The starting design was a nanobody directed at the glutathione-dependent formaldehyde-activating protein, GFA. It sat on its target through all three CDRs, with some help from the framework. Predictions supply every structure and outcome described here, and nothing was measured.

Target sequence: MKTIHKGACLCGEIRFTVATPLGAGDVCHCVQCRKWTGHQFANTEVPRAALSIEGEQHLKWFHSSNKVRRGFCNHCGSSLFFDPIDTVKHQWIGIALGAFESPTHTKINLHIFTAEKGDYYEITDGAKQNDY

Starting nanobody: QVQLVESGGGLVQAGDSLRLSCAASGLTERIFQMGWFRQAPGREREFVASINWIKGLTYGTDSVKGRFAISRDNAKNTMYLQMNSLKPEDTAVYYCAALKYEGGNITDDYWGQGTQVTVSS

Predicted structure:
Amino acid sequence: MKTIHKGACLCGEIRFTVATPLGAGDVCHCVQCRKWTGHQFANTEVPRAALSIEGEQHLKWFHSSNKVRRGFCNHCGSSLFFDPIDTVKHQWIGIALGAFESPTHTKINLHIFTAEKGDYYEITDGAKQNDY
Amino acid sequence: QVQLVESGGGLVQAGDSLRLSCAASGLTERIFQMGWFRQAPGREREFVASINWIKGLTYGTDSVKGRFAISRDNAKNTMYLQMNSLKPEDTAVYYCAALKYEGGNITDDYWGQGTQVTVSS
């Protein structure tokens, strides 16, 4: 029996499944992620082979650099995917934790790029923090 | 500076096991993934396996699943590739690599010099 997790953008036009248990989540506090999502970006990485997407015609990609693209819904704007472009080197894709249907059976256990954290909040969950 | 040194390559027979090591120095919090790649003569370099350096999540190409296992020893800053049930098709130069993020971007790669693995029938 396969473990399947489902998620969607806010308007439901993009739907996805992940056919594996979810690993621990991490939160990125970098300026790019904060501008992209309006706050810190909580995500989990999944194997590319485990991800299936429906409604891809609604998925837009912003190339935030020549090495990374960020996927969002063209109707509702939901930020969904952090996607390294070199798929030979990077066999994973990051998915917004907030886009998954419950239960996820995972927890955030790491904060990264905390040196770029916004001044308007504190990290209080006790998880490990890396400045970069 | 991140520096990577591979060891453990050699000549073995089909069905044998071999363990590759990649000793890393200069690792920082910015390295998020390390991996093994291989290149056979006349072929392009291909992905073998990788590990998220912080979280321990592993990935492996289908042709080696069940036979190769990647692992790490954080205390020694060393990544390993345990290669079991070796086949002549596994003959290649094996490279370790460290992949990093900086400011939310994927940035520089660091590569070792490579170690030769030769599997004879």
């Amino acid at each position: 029996m396969k473990t399947i997790h489902k998620g969607a953008c806010l308007c439901g036009e993009i739907r996805f499944t992940v056919a594996t248990p979810l690993g621990a989540g991490d939160v990125c506090h970098c300026v790019q992620c904060r501008k992209w999502t309006g706050h810190q970006f909580a995500n989990t990485e999944v194997p590319r082979a485990a991800l299936s997407i429906e409604g891809e015609q609604h998925l837009k990609w912003f190339h935030s650099s020549n090495k990374v693209r960020r996927g969002f819904c063209n109707h509702c704007g939901s930020s969904l995917f952090f996607d390294p472009i070199d798929t030979v080197k990077h066999q994973w894709i990051g998915i917004a934790l907030g886009a998954f249907e419950s239960p996820t059976h995972t927890k955030i256990n790491l904060h990264i790029f905390t040196a770029e954290k916004g001044d308007y909040y504190e990290i209080t969950d006790g998880a490990k923090q890396n400045d970069y | 500076q991140v520096q990577l040194v591979e060891s453990g390559g050699g000549l073995v027979q089909a069905g044998d096991s071999l363990r590759l090591s990649c000793a890393a120095s200069g690792l920082t919090e910015r390295i998020f993934q390390m991996g093994w790649f291989r290149q056979a003569p006349g072929r392009e370099r291909e992905f073998v396996a990788s590990i998220n350096w912080i979280k321990g999540l592993t990935y492996g190409t289908d042709s080696v699943k069940g036979r190769f296992a990647i692992s790490r020893d954080n205390a020694k800053n060393t990544m390993y590739l345990q290669m079991n049930s070796l086949k002549p098709e596994d003959t290649a130069v094996y490279y370790c690599a460290a992949l990093k993020y900086e400011g939310g971007n994927i940035t520089d790669d660091y590569w070792g010099q490579g170690t030769q693995v030769t599997v004879s029938s």

Numbering is sequential along each chain, with no antibody scheme applied. The binder's CDR2 lay over target Glu45 and reached Asp26 and Leu110. CDR1, CDR3 and framework residues Phe37 and Phe47 gathered around the target stretch from Lys89 to Trp92, while CDR3 also extended to Lys67 and Phe113. Each variant was built on the best design so far, called the reference, and compared with it.

The predicted affinity conferred by Y59L trailed that of the reference. In CDR2, Tyr59 had hydrogen-bonded to target Glu45 and rested against Pro47, Gln91 and Trp92. Leucine kept only Pro47 and Gln91, lacking a hydroxyl for the acid and apparently the reach for Trp92. A new salt bridge from binder Lys55 to Glu45 evidently did not compensate.

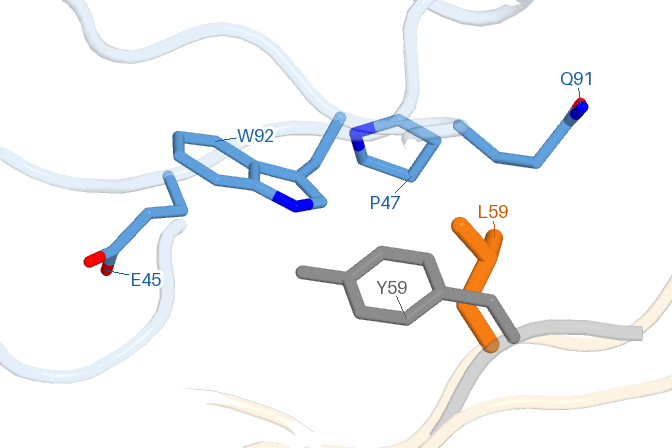
Y59L beside target Glu45, Pro47, Gln91 and Trp92, with the old side chain gray, the new one orange and the target's residues blue. In every panel, a dashed line is a polar contact in that particular model; the text goes by what most predictions agree on, which may be fewer bonds.

With R30S in place, the binder was predicted to outbind the reference. Arg30 in CDR1 had leaned on target Tyr132, which serine hardly reached. The contacts do not explain the gain, though a long, flexible side chain may have cost more to hold still than it returned. This variant became the reference.

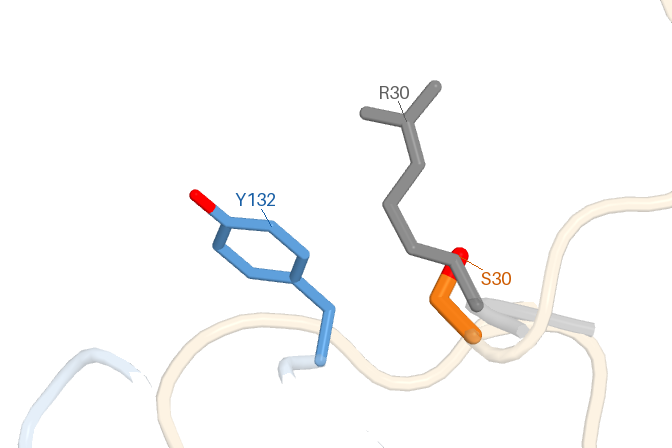
R30S with target Tyr132.

I54N/N105D rendered the modelled binder stickier toward the target. Position 54 in CDR2 still lay against target Leu110, and position 105 in CDR3 still hydrogen-bonded to Ser65. Aspartate may suit a surface carrying target Lys67, but neither mutation was tested alone. Both were carried forward.

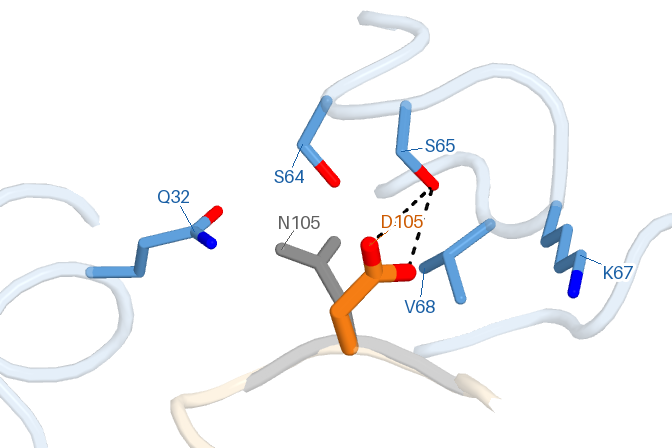
N105D among target Gln32, Ser64, Ser65, Lys67 and Val68.

E29S/L99V was a predicted loss for binding. Glu29 in CDR1 had touched target Asn130 and hydrogen-bonded to the backbone of Asp131 and Tyr132, whereas serine only grazed Tyr132. In CDR3, Leu99 had covered target Lys89 and His90, and valine reached only His90. Either shortening could have been responsible.

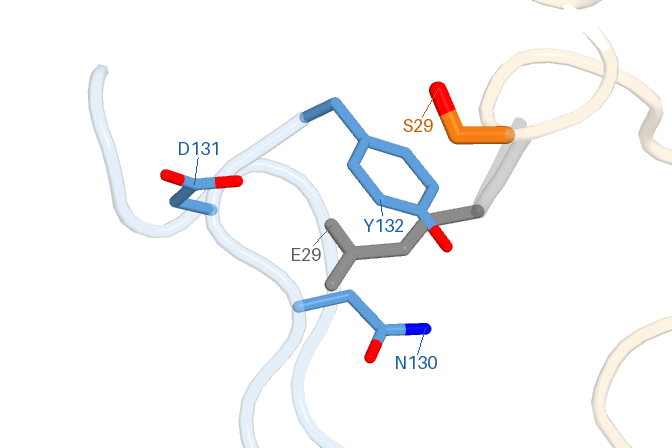
E29S near target Asn130, Asp131 and Tyr132.

In the N52F/Y59W variant, predicted recognition of the target was poorer than in the reference. Phe52 lay against target Glu45 and Trp92, and Trp59 kept the tyrosine's packing, but both CDR2 positions lost their hydrogen bonds to Glu45. Crowding a carboxylate with rings while removing its donors was a plausible cause.

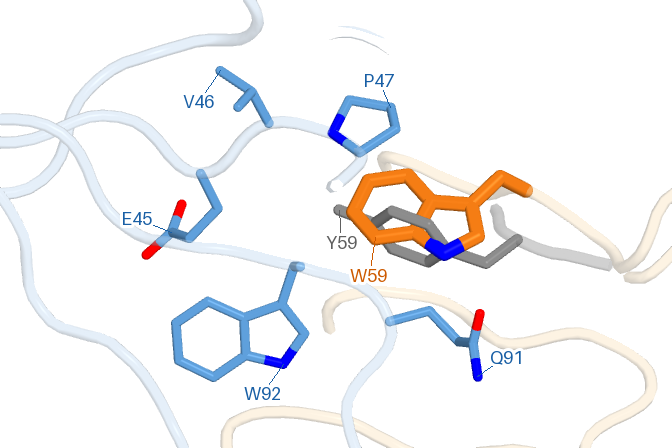
Y59W with target Glu45, Val46, Pro47, Gln91 and Trp92.

The computed affinity conferred by L99W/T107S exceeded that of the reference. Tryptophan met target Lys89 and His90 as leucine had, but offered a broad ring, a good partner for a lysine chain or a histidine. Ser107 in CDR3 gave up the backbone hydrogen bond from Thr107 to target Lys67, while binder Asp108 gained a salt bridge to that lysine. Binder Glu29 lost its hold on the target's C-terminal end. The pair was kept, with the credit undivided.

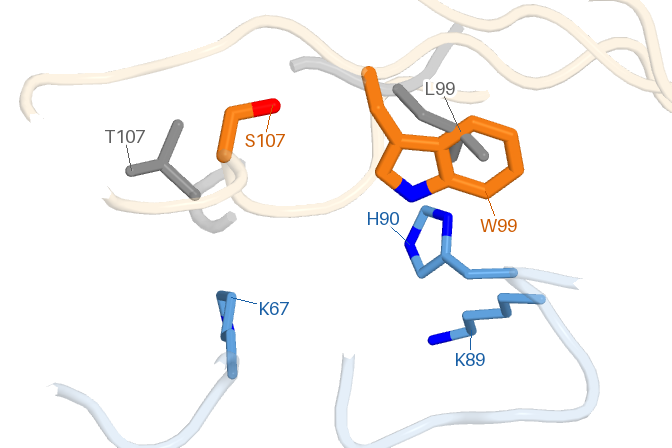
L99W/T107S with target Lys67, Lys89 and His90.

With Y59V/I106P in place, the modelled binder appeared to underperform the reference. Valine, like leucine before it, lost target Glu45 and Trp92. In CDR3, Ile106 had nestled against target Val68, Pro84, His90 and Trp92. Proline kept only His90 of these, although it gained packing and a backbone hydrogen bond at Lys67. The tyrosine's removal may have sufficed, so the proline's own effect remained unclear.

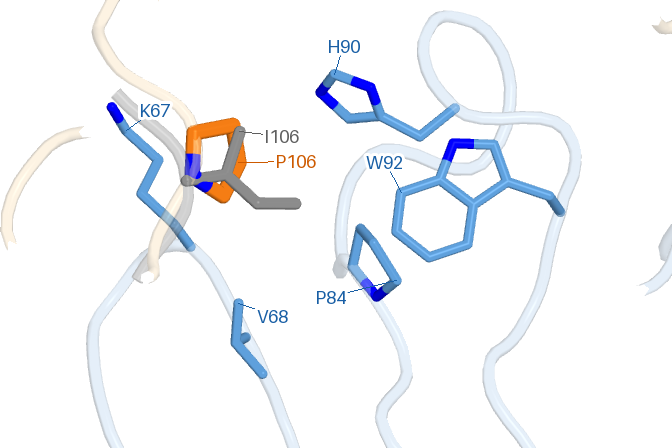
I106P among target Lys67, Val68, Pro84, His90 and Trp92.

K100E made the binder stickier in the prediction. Neither residue at this CDR3 position touched the target consistently. Elsewhere, binder Glu29 regained contact with target Asn130 and Asp131, while Ile106 lost Pro84 and Trp92. The benefit was presumably indirect, perhaps through loop shape or a charge better matched to the target's lysines. This variant became the reference.

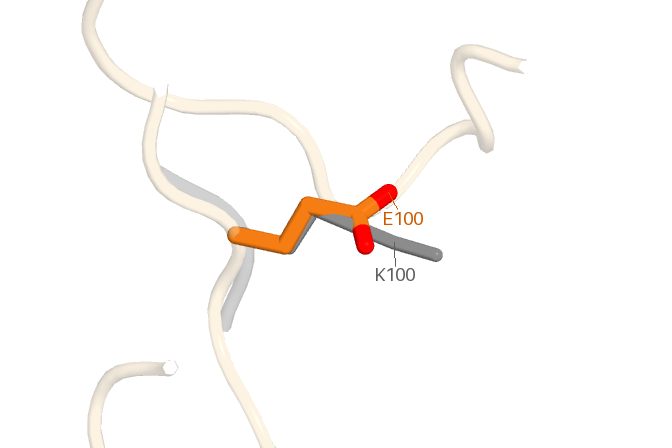
K100E, with no target residue close enough to be drawn.

E102M was predicted to be roughly binding-neutral. Glutamate and methionine at this CDR3 position both merely brushed target Phe113. A hydrophobic side chain probably gains little unless it is actually buried, and Glu102 stayed.

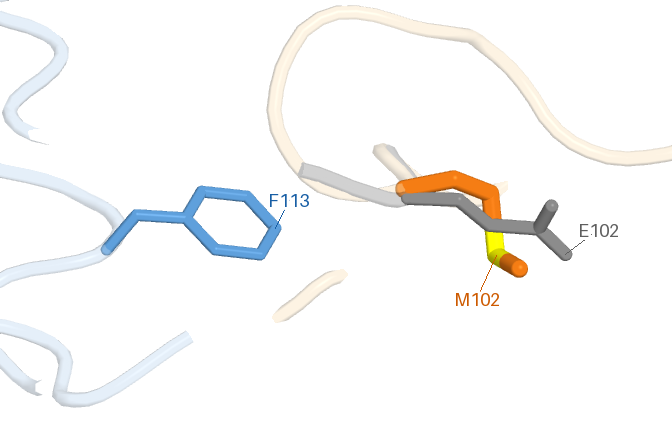
E102M near target Phe113.

In the D109H variant, computed recognition of the target was poorer than in the reference. Asp109 in CDR3 had formed a salt bridge with target Lys89. Histidine still lay against the lysine and hydrogen-bonded to it, but is mostly uncharged at neutral pH. The loss suggested that the charge itself mattered.

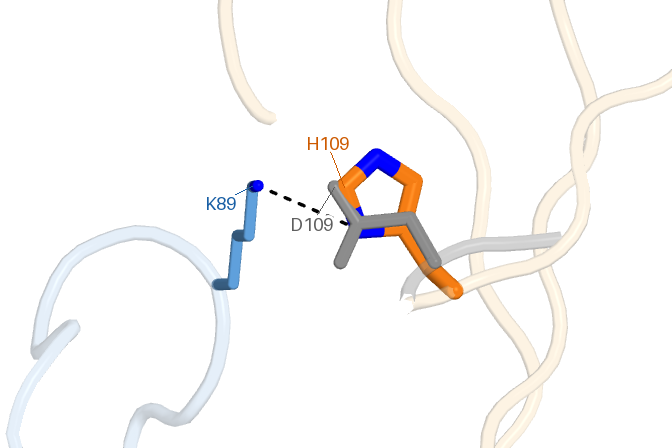
D109H with target Lys89.

The predicted affinity conferred by L57F about equalled that of the reference. Leu57 in CDR2 had rested on target Glu45, and phenylalanine did likewise while also reaching Gly23. There seemed to be room for a ring but little reward, so leucine was retained.

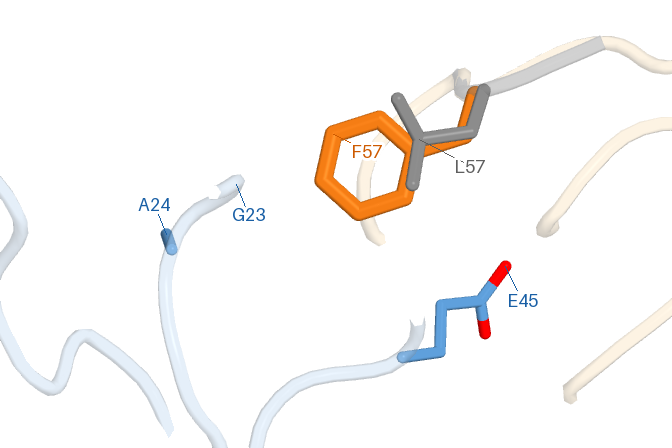
L57F beside target Gly23, Ala24 and Glu45.

With E29L/G103L in place, the binder was predicted to fall far below the reference. Leu29 lost the glutamate's hydrogen bonds to target Asn130, Asp131 and Tyr132. In CDR3, Leu103 reached target Phe113 and Glu116 but forfeited the glycine's backbone hydrogen bond to Gln32. Glycine permits backbone shapes that leucine resists, so loop strain was possible, although the two effects could not be separated.

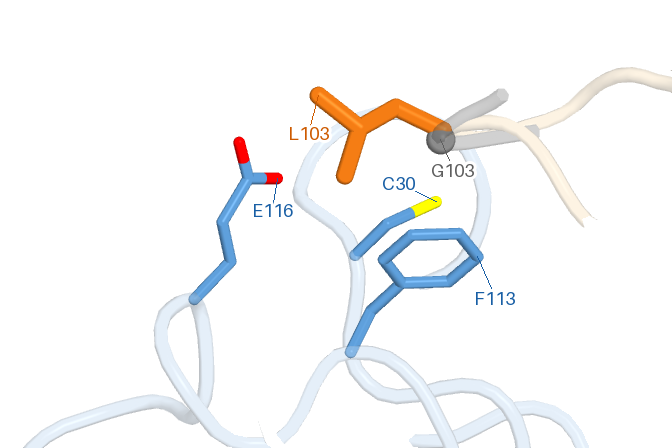
G103L with target Cys30, Phe113 and Glu116.

Q33E left the modelled binder about as sticky as before. Glutamate at this CDR1 position kept the hydrogen bonds to target His90 and Trp92 but lost the one to the Lys89 backbone, probably because it lacks the amide's donor. Attraction to the lysine may have offset that. Gln33 remained.

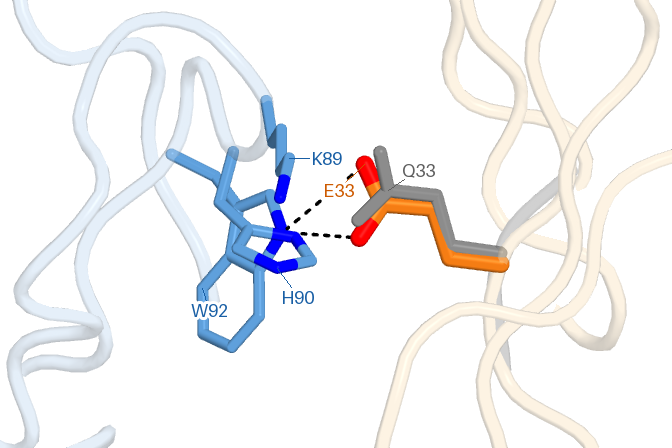
Q33E with target Lys89, His90 and Trp92.

S107Q was essentially neutral for predicted binding. Serine had scarcely met target Lys67, and glutamine restored the backbone hydrogen bond seen with threonine. That bond seemed to count for little, since the design had also improved when it disappeared. Ser107 stayed.

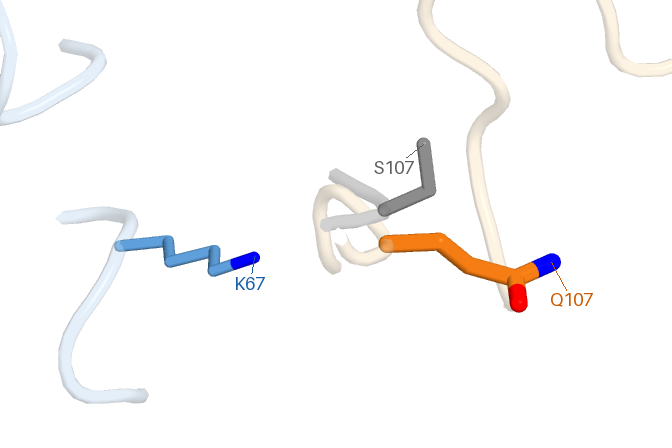
S107Q with target Lys67.

In the Q33E/W99R variant, predicted recognition was poorer than in the reference. Glu33 behaved as before. Arg99 still touched target His90, but replaced the tryptophan's packing on Lys89 with a nearby positive charge. Because Q33E alone had been about neutral, arginine was the likely cause, probably through repulsion and lost packing.

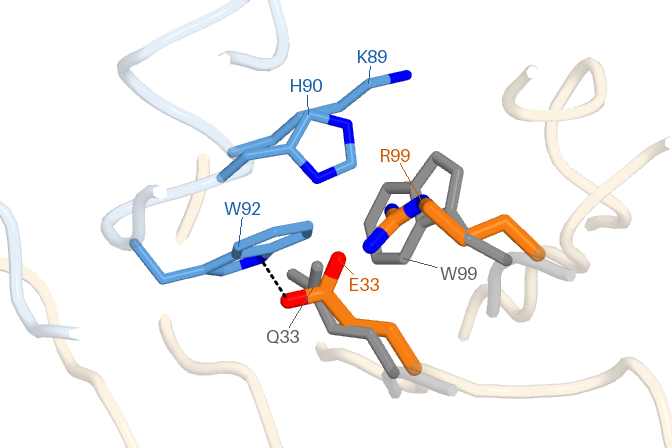
Q33E/W99R with target Lys89, His90 and Trp92.

The computed affinity conferred by W99T trailed that of the reference. Threonine lost target Lys89 and only skimmed His90. With no new charge involved, this suggested that covering these residues mattered in itself, in keeping with the valine and arginine variants.

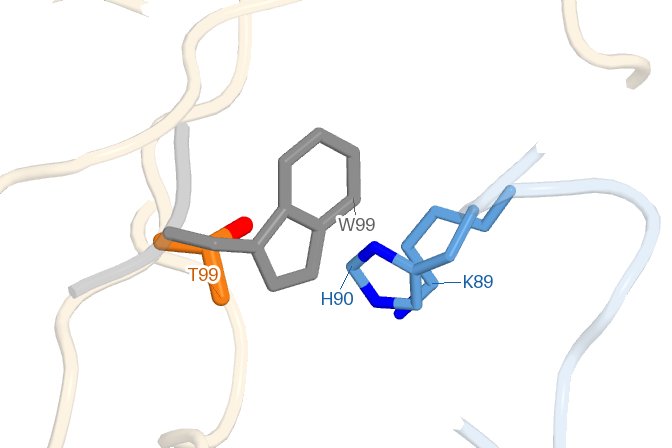
W99T with target Lys89 and His90.

The best design overall carried R30S/I54N/L99W/K100E/N105D/T107S. It was predicted to bind far better than the starting nanobody, and its interface was modelled with confidence.

Final nanobody: QVQLVESGGGLVQAGDSLRLSCAASGLTESIFQMGWFRQAPGREREFVASINWNKGLTYGTDSVKGRFAISRDNAKNTMYLQMNSLKPEDTAVYYCAAWEYEGGDISDDYWGQGTQVTVSS

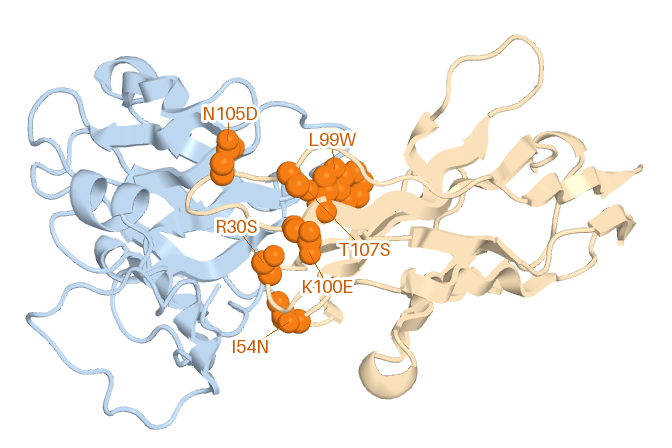
The whole final complex, with the target pale blue, the binder pale orange and the side chains that differ from the start as orange spheres.

Taken together, the predictions favored a binder anchored at two places. At target Lys89 and His90, they favored a large, uncharged side chain at binder position 99, with tryptophan in the best design, and an acid at 109. Small or positive residues at 99 fared worse. At target Glu45, they favored hydrogen-bond donors, above all Tyr59, whose ring also reached Pro47, Gln91 and Trp92. Every variant replacing that tyrosine lost ground.

Around these anchors, the favored design had Asp105 at target Ser65, Asp108 paired with Lys67, and Ile106 against Val68 and His90. It also kept Glu29 and Gly103, though evidence for these and for Ile106 came only from paired mutations. The predictions preferred serine to arginine at 30 and glutamate to lysine at 100, and tolerated the individual changes tried at 33, 57, 102 and 107. The main things to avoid were positive charge beside Lys89, reduced coverage of Lys89 and His90, and trading the hydrogen bonds to Glu45 or those made by Glu29 and Gly103 for hydrophobic bulk.